Target, a PLAT domain-containing protein from Trifolieae (possibly a single domain of it): MFQIDETRLTGGSCNYLITIKTSCSSPPHTTDEIGLLIGDANGFELYVQRLDGPDSETFKQCSTISFEILGPCVGKICQLYLFRNGTDGWRPETVTVHYNEYPPVTFNYDIFIPQGVSSGFNYCDNKN

Starting binder, a nanobody: DVQLVESGGGLVQPGGSLRLSCAASESISSIYFLAWYRQGPGEQRELVAVISSKGPPSYADSVKGRFTISRDNAKNMVYLLMSNLRPEDTAVYYCNRASEPPWGQGTQVTVSS

Predicted structure:
């Protein structure tokens, strides 16, 4: 299911399954806007401004939830950023992305996401 | 909307095996991701295994090497073969596409000596 505010599809569409584990140390629930950006080494990106609706149960403490996103096709995923806007707070533990024929990739967070800044990983230029 | 109905659960001793089945009401060949989830007593629902149309299956760390997910698009079935079962695998198991409602009734797996 494809939900991207202000997103433009410029070509074919690809399926992403994004699985997020919320830490048991997270606030019990959050209604904050939680978005993400996934990218490859060539600058192609999937951007999702808000993964959930305003329902506070999506990122419940100690939970795992999966989102199927239909979006622009990228290459091998090597970067992921999360962003949060709101006052409730949120601490993800892991984000795992299943995409195309690649093995799933997992980004280990285990941090509170600061409001208004992107938080994540870029392994695209990492050798070894 | 595709309905997914789970079956194959039961009572089993530790170290035992079960195969769970998930029957779809419509063709699953156009459904890219299918997954098994479980919810243990007093726990939140968690992702157990994922299978897609293209890539390798993926598993939660707690079940890697013991569980196998597969799909049979011709029969509109998804399976979860569980081996070397442990008491902590006790849960209601659900089959779904991503974490999307509605959820089925699930199938109870109880691992007890």
């Amino acid at each position: 299911m494809f939900q991207i505010d202000e997103t433009r599809l410029t070509g074919g569409s690809c399926n992403y399954l994004i699985t997020i584990k919320t830490s048991c140390s997270s606030p019990p629930h959050t209604t904050d806007e939680i978005g993400l950006l996934i990218g490859d080494a060539n600058g192609f990106e999937l951007y999702v401004q808000r993964l959930d609706g305003p329902d506070s149960e999506t990122f419940k403490q100690c939970s795992t939830i999966s989102f199927e996103i239909l979006g622009p096709c990228v290459g091998k995923i090597c970067q992921l950023y999360l962003f949060r806007n709101g006052t409730d707070g949120w601490r993800p533990e892991t984000v795992t992305v299943h995409y195309n024929e690649y093995p799933p990739v997992t980004f280990n967070y285990d941090i509170f996401i600061p409001q208004g800044v992107s938080s994540g990983f870029n392994y695209c230029d990492n050798k070894n | 909307d595709v309905q997914l109905v789970e079956s194959g659960g039961g009572l089993v001793q530790p170290g035992g095996s079960l195969r769970l089945s998930c029957a779809a009401s419509e063709s699953i060949s156009s459904i890219y991701f299918l997954a098994w989830y479980r919810q243990g007593p007093g726990e939140q629902r968690e992702l157990v295994a994922v299978i897609s149309s293209k890539g390798p299956p993926s598993y939660a760390d707690s079940v890697k090497g013991r569980f196998t997910i597969s799909r049979d698009n011709a029969k509109n079935m998804v399976y979860l073969l569980m081996s070397n079962l442990r008491p902590e695998d006790t849960a209601v198991y659900y089959c779904n596409r991503a974490s999307e409602p509605p959820w089925g009734q699930g199938t109870q797996v109880t691992v007890s000596s």

The site lies on target strands carrying N15 to T19, C62 to E68 and H98, with adjoining loops that include Y99 to P104. Numbering runs sequentially along each chain and follows no antibody scheme. All structures and binding outcomes here are predicted by a computational model, not measured.

At the start, binder F33 in CDR1 rests against target N15, Y16, L17, E68 and H98. In CDR2, V50 also covers target L17 and H98, and S58 hydrogen bonds to that histidine. In CDR3, S99 lies along target I65 and S66, pairing backbones with S66. This design serves as the current lead until a variant beats it.

Step 1, F33Y in CDR1, is expected to hurt. Tyrosine adds only a hydroxyl, yet the model can no longer place the binder reliably. The patch around target L17 and H98 may lack room or a partner for that polar tip.

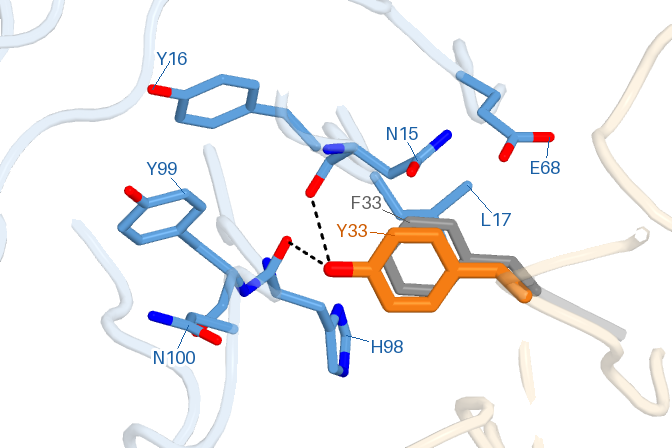
F33Y near target N15, Y16, L17, E68 and H98, with the old side chain gray, the new one orange and target residues blue. Each close-up shows one of several predicted models, with close polar atoms joined by dashes; the text goes by what most predictions agree on, which may be fewer bonds.

Step 2 pairs F33Y with A98S in CDR3 and scores below the current lead. Binder A98 only grazes target L17, S66 and E68. Serine here does not rescue the tyrosine variant, whose placement is too uncertain to read contacts from.

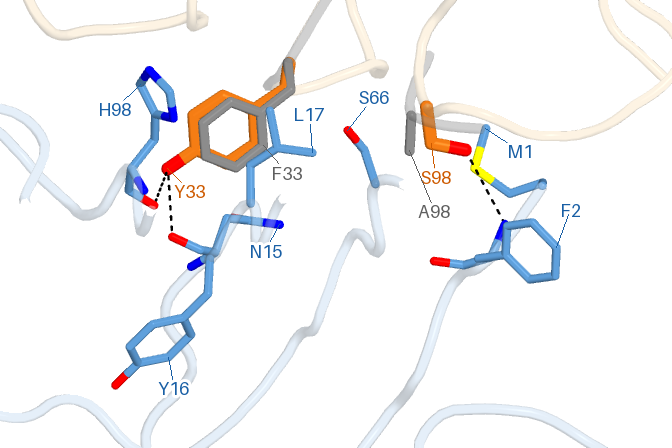
F33Y and A98S near target N15, Y16, L17, S66 and H98.

In step 3, F33K with A98S, predicted affinity decreases sharply. No dependable binding mode emerges. Only binder position 33 differs from step 2, suggesting that a flexible, charged chain suits the surface around target L17 even less than tyrosine does.

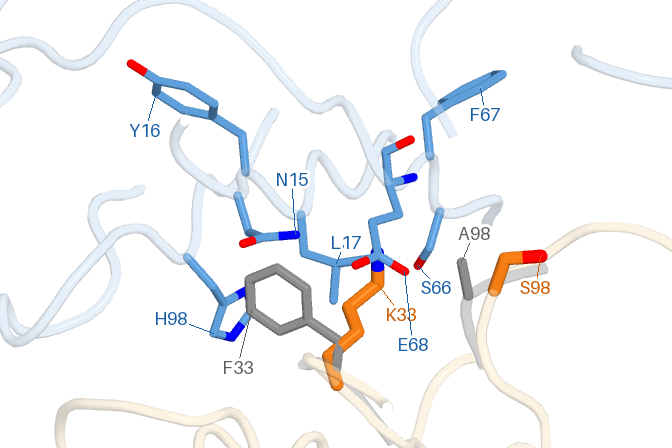
F33K and A98S laid onto the earlier design's pose, near target L17, S66, E68 and H98.

Step 4, R97Y in CDR3, is strongly disfavored by the calculation. The arginine only brushes target E68, and the variant has no reliable placement, so contacts explain little. Losing a positive charge near that glutamate may be the cost.

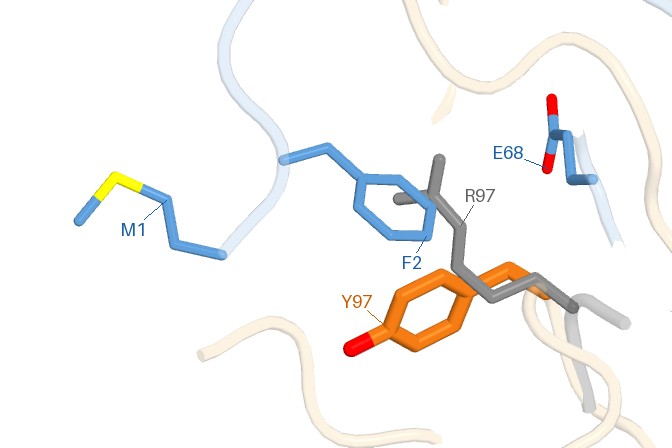
R97Y beside target M1, F2 and E68.

Step 5, S99L in CDR3, underperforms in silico. Leucine leans on target E68 and binder A98 gains contact with target L17, but the serine's packing on target I65 and S66 disappears, along with its hydrogen bonds. The larger side chain probably keeps the loop from lying close to the strand.

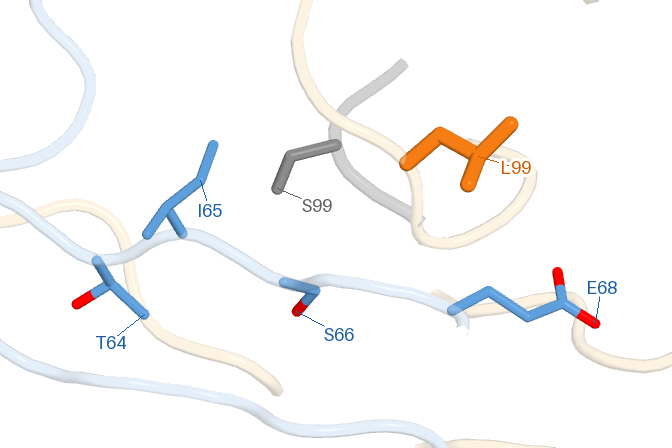
S99L beside target T64, I65, S66 and E68.

Step 6 combines Y32A and F33Q in CDR1 and scores far below the current lead. It removes one ring from target N15 and another from the broader patch around target L17, leaving no trustworthy complex. Lost packing is a likely cause, though the two effects cannot be separated.

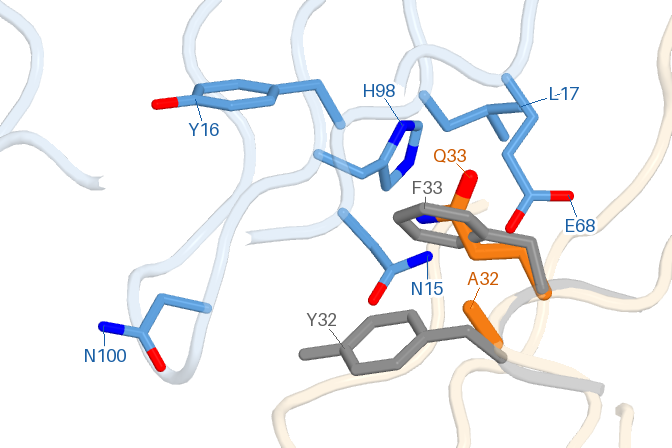
Y32A and F33Q laid onto the earlier design's pose, near target N15, Y16, L17 and H98.

Step 7, E100K with P101Q in CDR3, is expected to help. Neither position holds a steady target contact before or after, so contacts do not explain the gain. The charge reversal may suit acidic target residues such as E68, or removing proline may relax the loop. Both mutations enter the current lead.

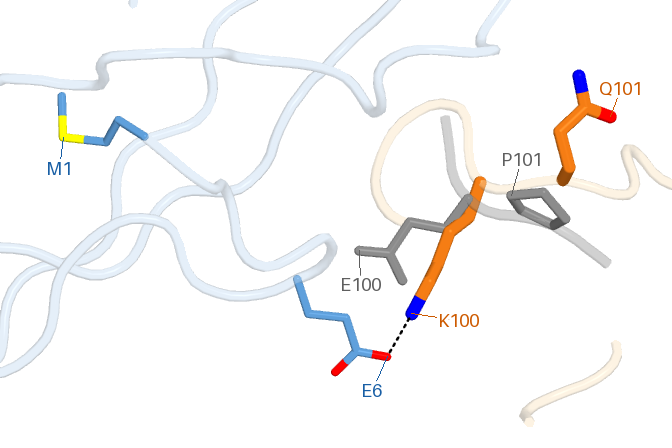
E100K and P101Q with target M1 and E6.

Step 8 makes F33Q and S99Q, and predicted affinity falls steeply. The binder loses the ring over target L17 and H98 and the small serine beside target S66, and its placement becomes uncertain. Glutamine plausibly supplies neither a flat nonpolar face nor a compact fit.

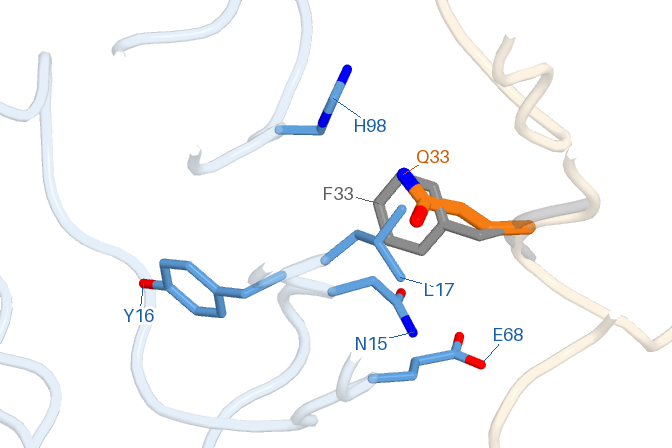
F33Q laid onto the earlier design's pose, near target N15, Y16, L17, E68 and H98.

Step 9, F33T with K100E, underperforms by a wide margin in silico. The model finds no convincing arrangement. Threonine is probably too small to cover the phenylalanine's patch, and the return of negative charge at binder position 100 may add to the loss.

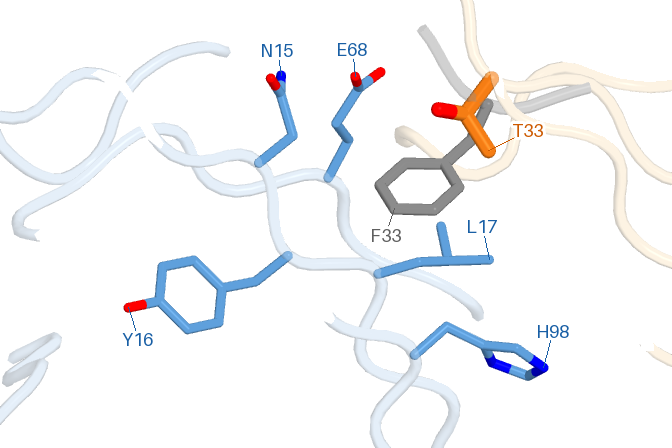
F33T laid onto the earlier design's pose, near target N15, Y16, L17, E68 and H98.

Step 10, R97K with S99N, is disfavored by the calculation. Lysine gives up the arginine's faint touch on target E68. Asparagine still meets target S66 but loses the hydrogen bond to its backbone and the packing on target I65. A new backbone bond between binder G55 and target N100 apparently does not compensate.

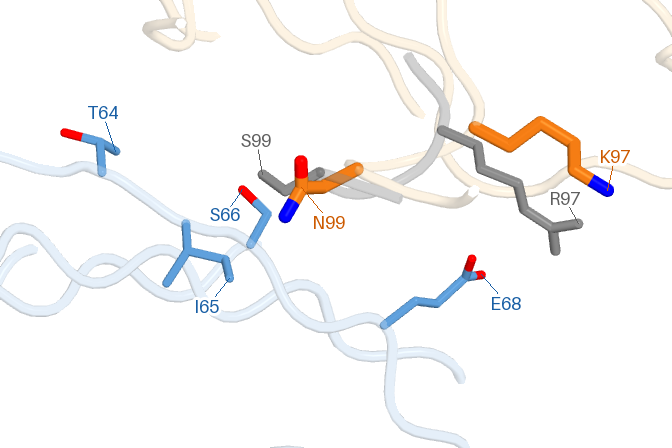
R97K and S99N beside target T64, I65, S66 and E68.

In step 11, Y32E with K100R, predicted affinity increases greatly. Where the tyrosine simply rests on target N15, glutamate hydrogen bonds to it. Arginine forms a salt bridge with target E68, whereas the lysine has no steady partner. Binder F33 loses its contact with target E68, but binder K54 now packs against target N100, and backbone bonds join binder R45 to target T64 and binder G55 to target N100. Better polar pairing may seat the whole binder more snugly, although neither mutation can be credited alone. This becomes the current lead.

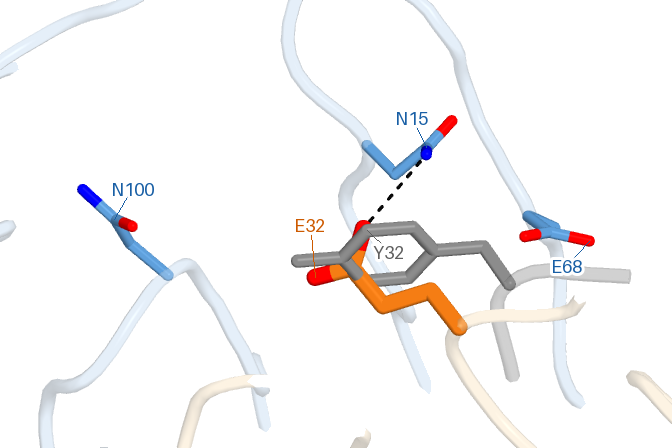
Y32E beside target N15, E68 and N100.

Step 12, A98S alone, scores above the current lead. The alanine sits against target S66 and E68, while the serine meets target F67, as binder R100 now does too. Binder S99 gains further hydrogen bonding to target S66. The salt bridge from binder R100 and the backbone bond from binder R45 are lost, so a closer fit of CDR3 along the strand seems to outweigh them. A98S is carried forward, and its gain here suggests that replacing F33 drives the losses in steps 2 and 3.

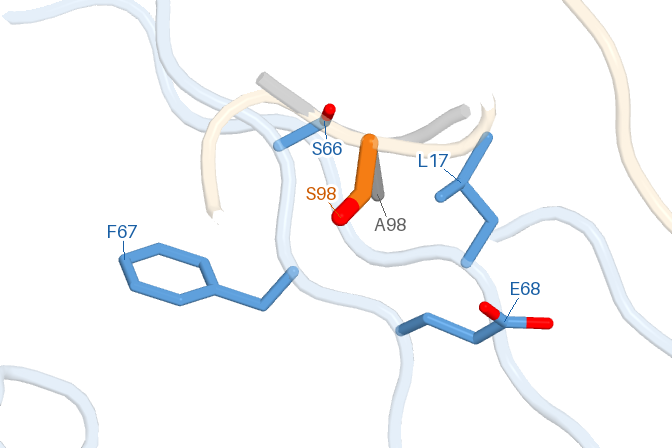
A98S beside target L17, S66, F67 and E68.

Step 13, S99R with R100K, is expected to hurt badly. Binder R99 merely skims target S66 and E68, and the serine's hydrogen bond network is gone. Binder K100 finds a salt bridge with target D52 and a hydrogen bond to target T58, but these appear to be poor substitutes for strand pairing.

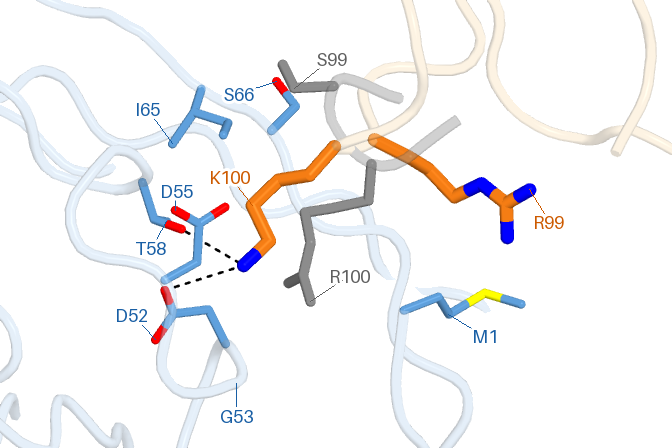
S99R and R100K near target D52, T58, I65 and S66.

Step 14, S99N alone, scores far below the current lead. Asparagine keeps the packing on target I65 and S66 but none of the hydrogen bonds. Binder R100 leaves target F67 and regains its salt bridge with target E68. This single mutation isolates position 99, where even a modestly larger polar residue seems to spoil the geometry.

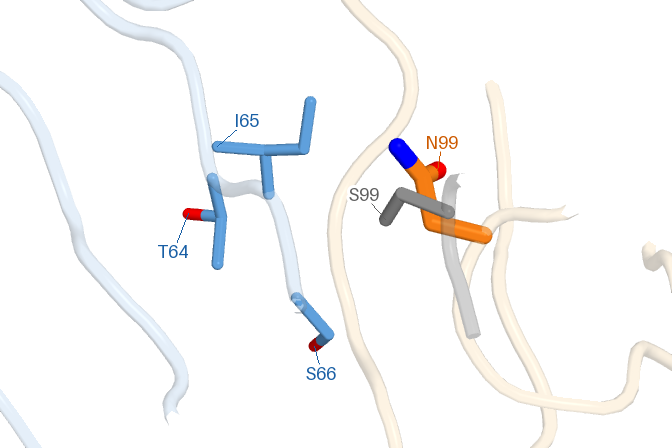
S99N beside target T64, I65 and S66.

Step 15, G55P with S58D in CDR2, is heavily disfavored by the calculation. The glycine's backbone bond to target N100 is lost, plausibly because proline restricts the backbone and has no amide hydrogen. Aspartate keeps the contact with target P104 and hydrogen bonds to target H98, and binder K54 bonds to target N100. However, binder E32, Q44 and P56 lose their respective interactions with target N15, S63 and P103, hinting at a wider shift.

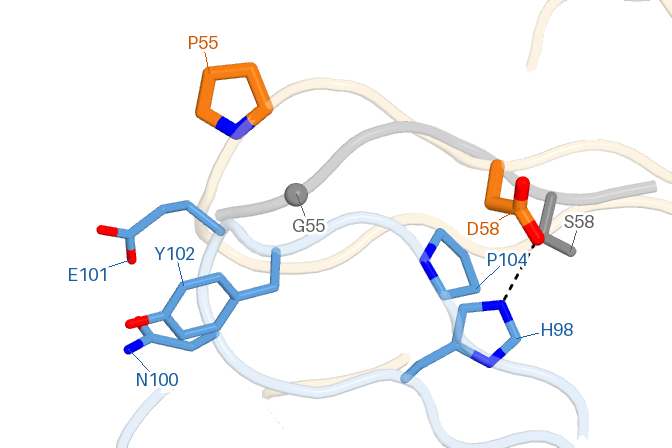
G55P and S58D near target H98, N100, E101, Y102 and P104.

With G55P and R97N in step 16, predicted affinity drops a long way. In the current lead, binder G55 bonds to target N100 and binder R97 forms a salt bridge with target E68. Proline and a short, neutral asparagine probably break both links, but the variant's placement is too doubtful to confirm this.

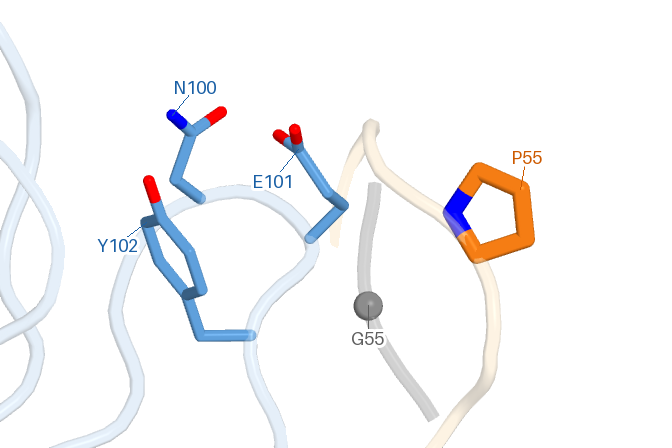
G55P beside target N100, E101 and Y102.

Step 17, E32Y with R100L, underperforms severely in silico. Tyrosine trades the hydrogen bond to target N15 for simple packing, and binder K54 and G55 release target N100, undoing gains from step 11. Leucine still touches target F67 but carries no charge. Either mutation could be responsible, and neither is kept.

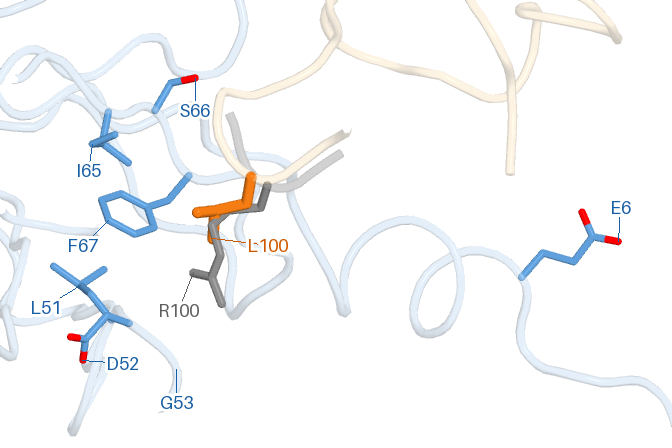
R100L near target D52, I65, S66 and F67.

The best design overall comes from step 12: DVQLVESGGGLVQPGGSLRLSCAASESISSIEFLAWYRQGPGEQRELVAVISSKGPPSYADSVKGRFTISRDNAKNMVYLLMSNLRPEDTAVYYCNRSSRQPWGQGTQVTVSS

It carries Y32E, A98S, E100R and P101Q relative to the start. Its predicted affinity is far higher, and its interface is modelled with confidence.

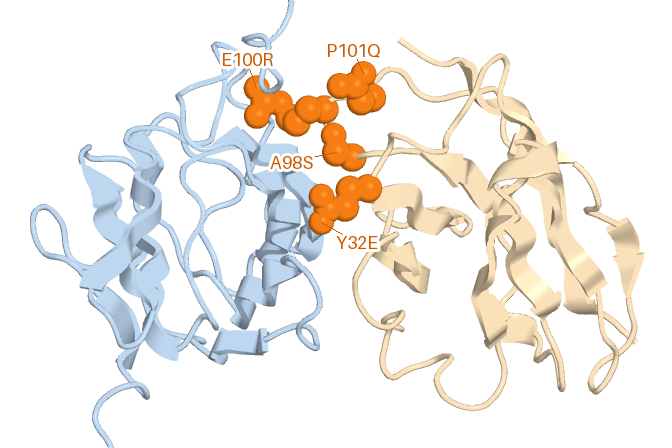
The whole final complex, target pale blue and binder pale orange, with side chains that differ from the start as orange spheres.

For this target, the predictions favor a binder with two anchors: phenylalanine at 33, covering target N15, Y16, L17 and H98, and serine at 99, hydrogen bonding to target S66 through both backbone and side chain. Serine at binder position 98 appears to support that pairing. Around these, they favor arginine at 97 facing target E68, and glutamate at 32 bonding to target N15 together with arginine at 100 beside target F67. Glycine at 55 supplies a backbone bond to target N100, though binder positions 32, 55 and 100 are never tested alone. Binder Y37, Q44, L47 and V50 add further modelled contacts but are never varied.

The predictions argue against tyrosine or nonaromatic polar residues at binder position 33, larger side chains at 99 and replacing R97. On evidence from paired mutations only, they also argue against proline at 55 and giving up the positive charge at 100. Variants that gain a salt bridge while losing the hydrogen bonds to target S66 still have much lower predicted affinity, so preserving that strand pairing comes first.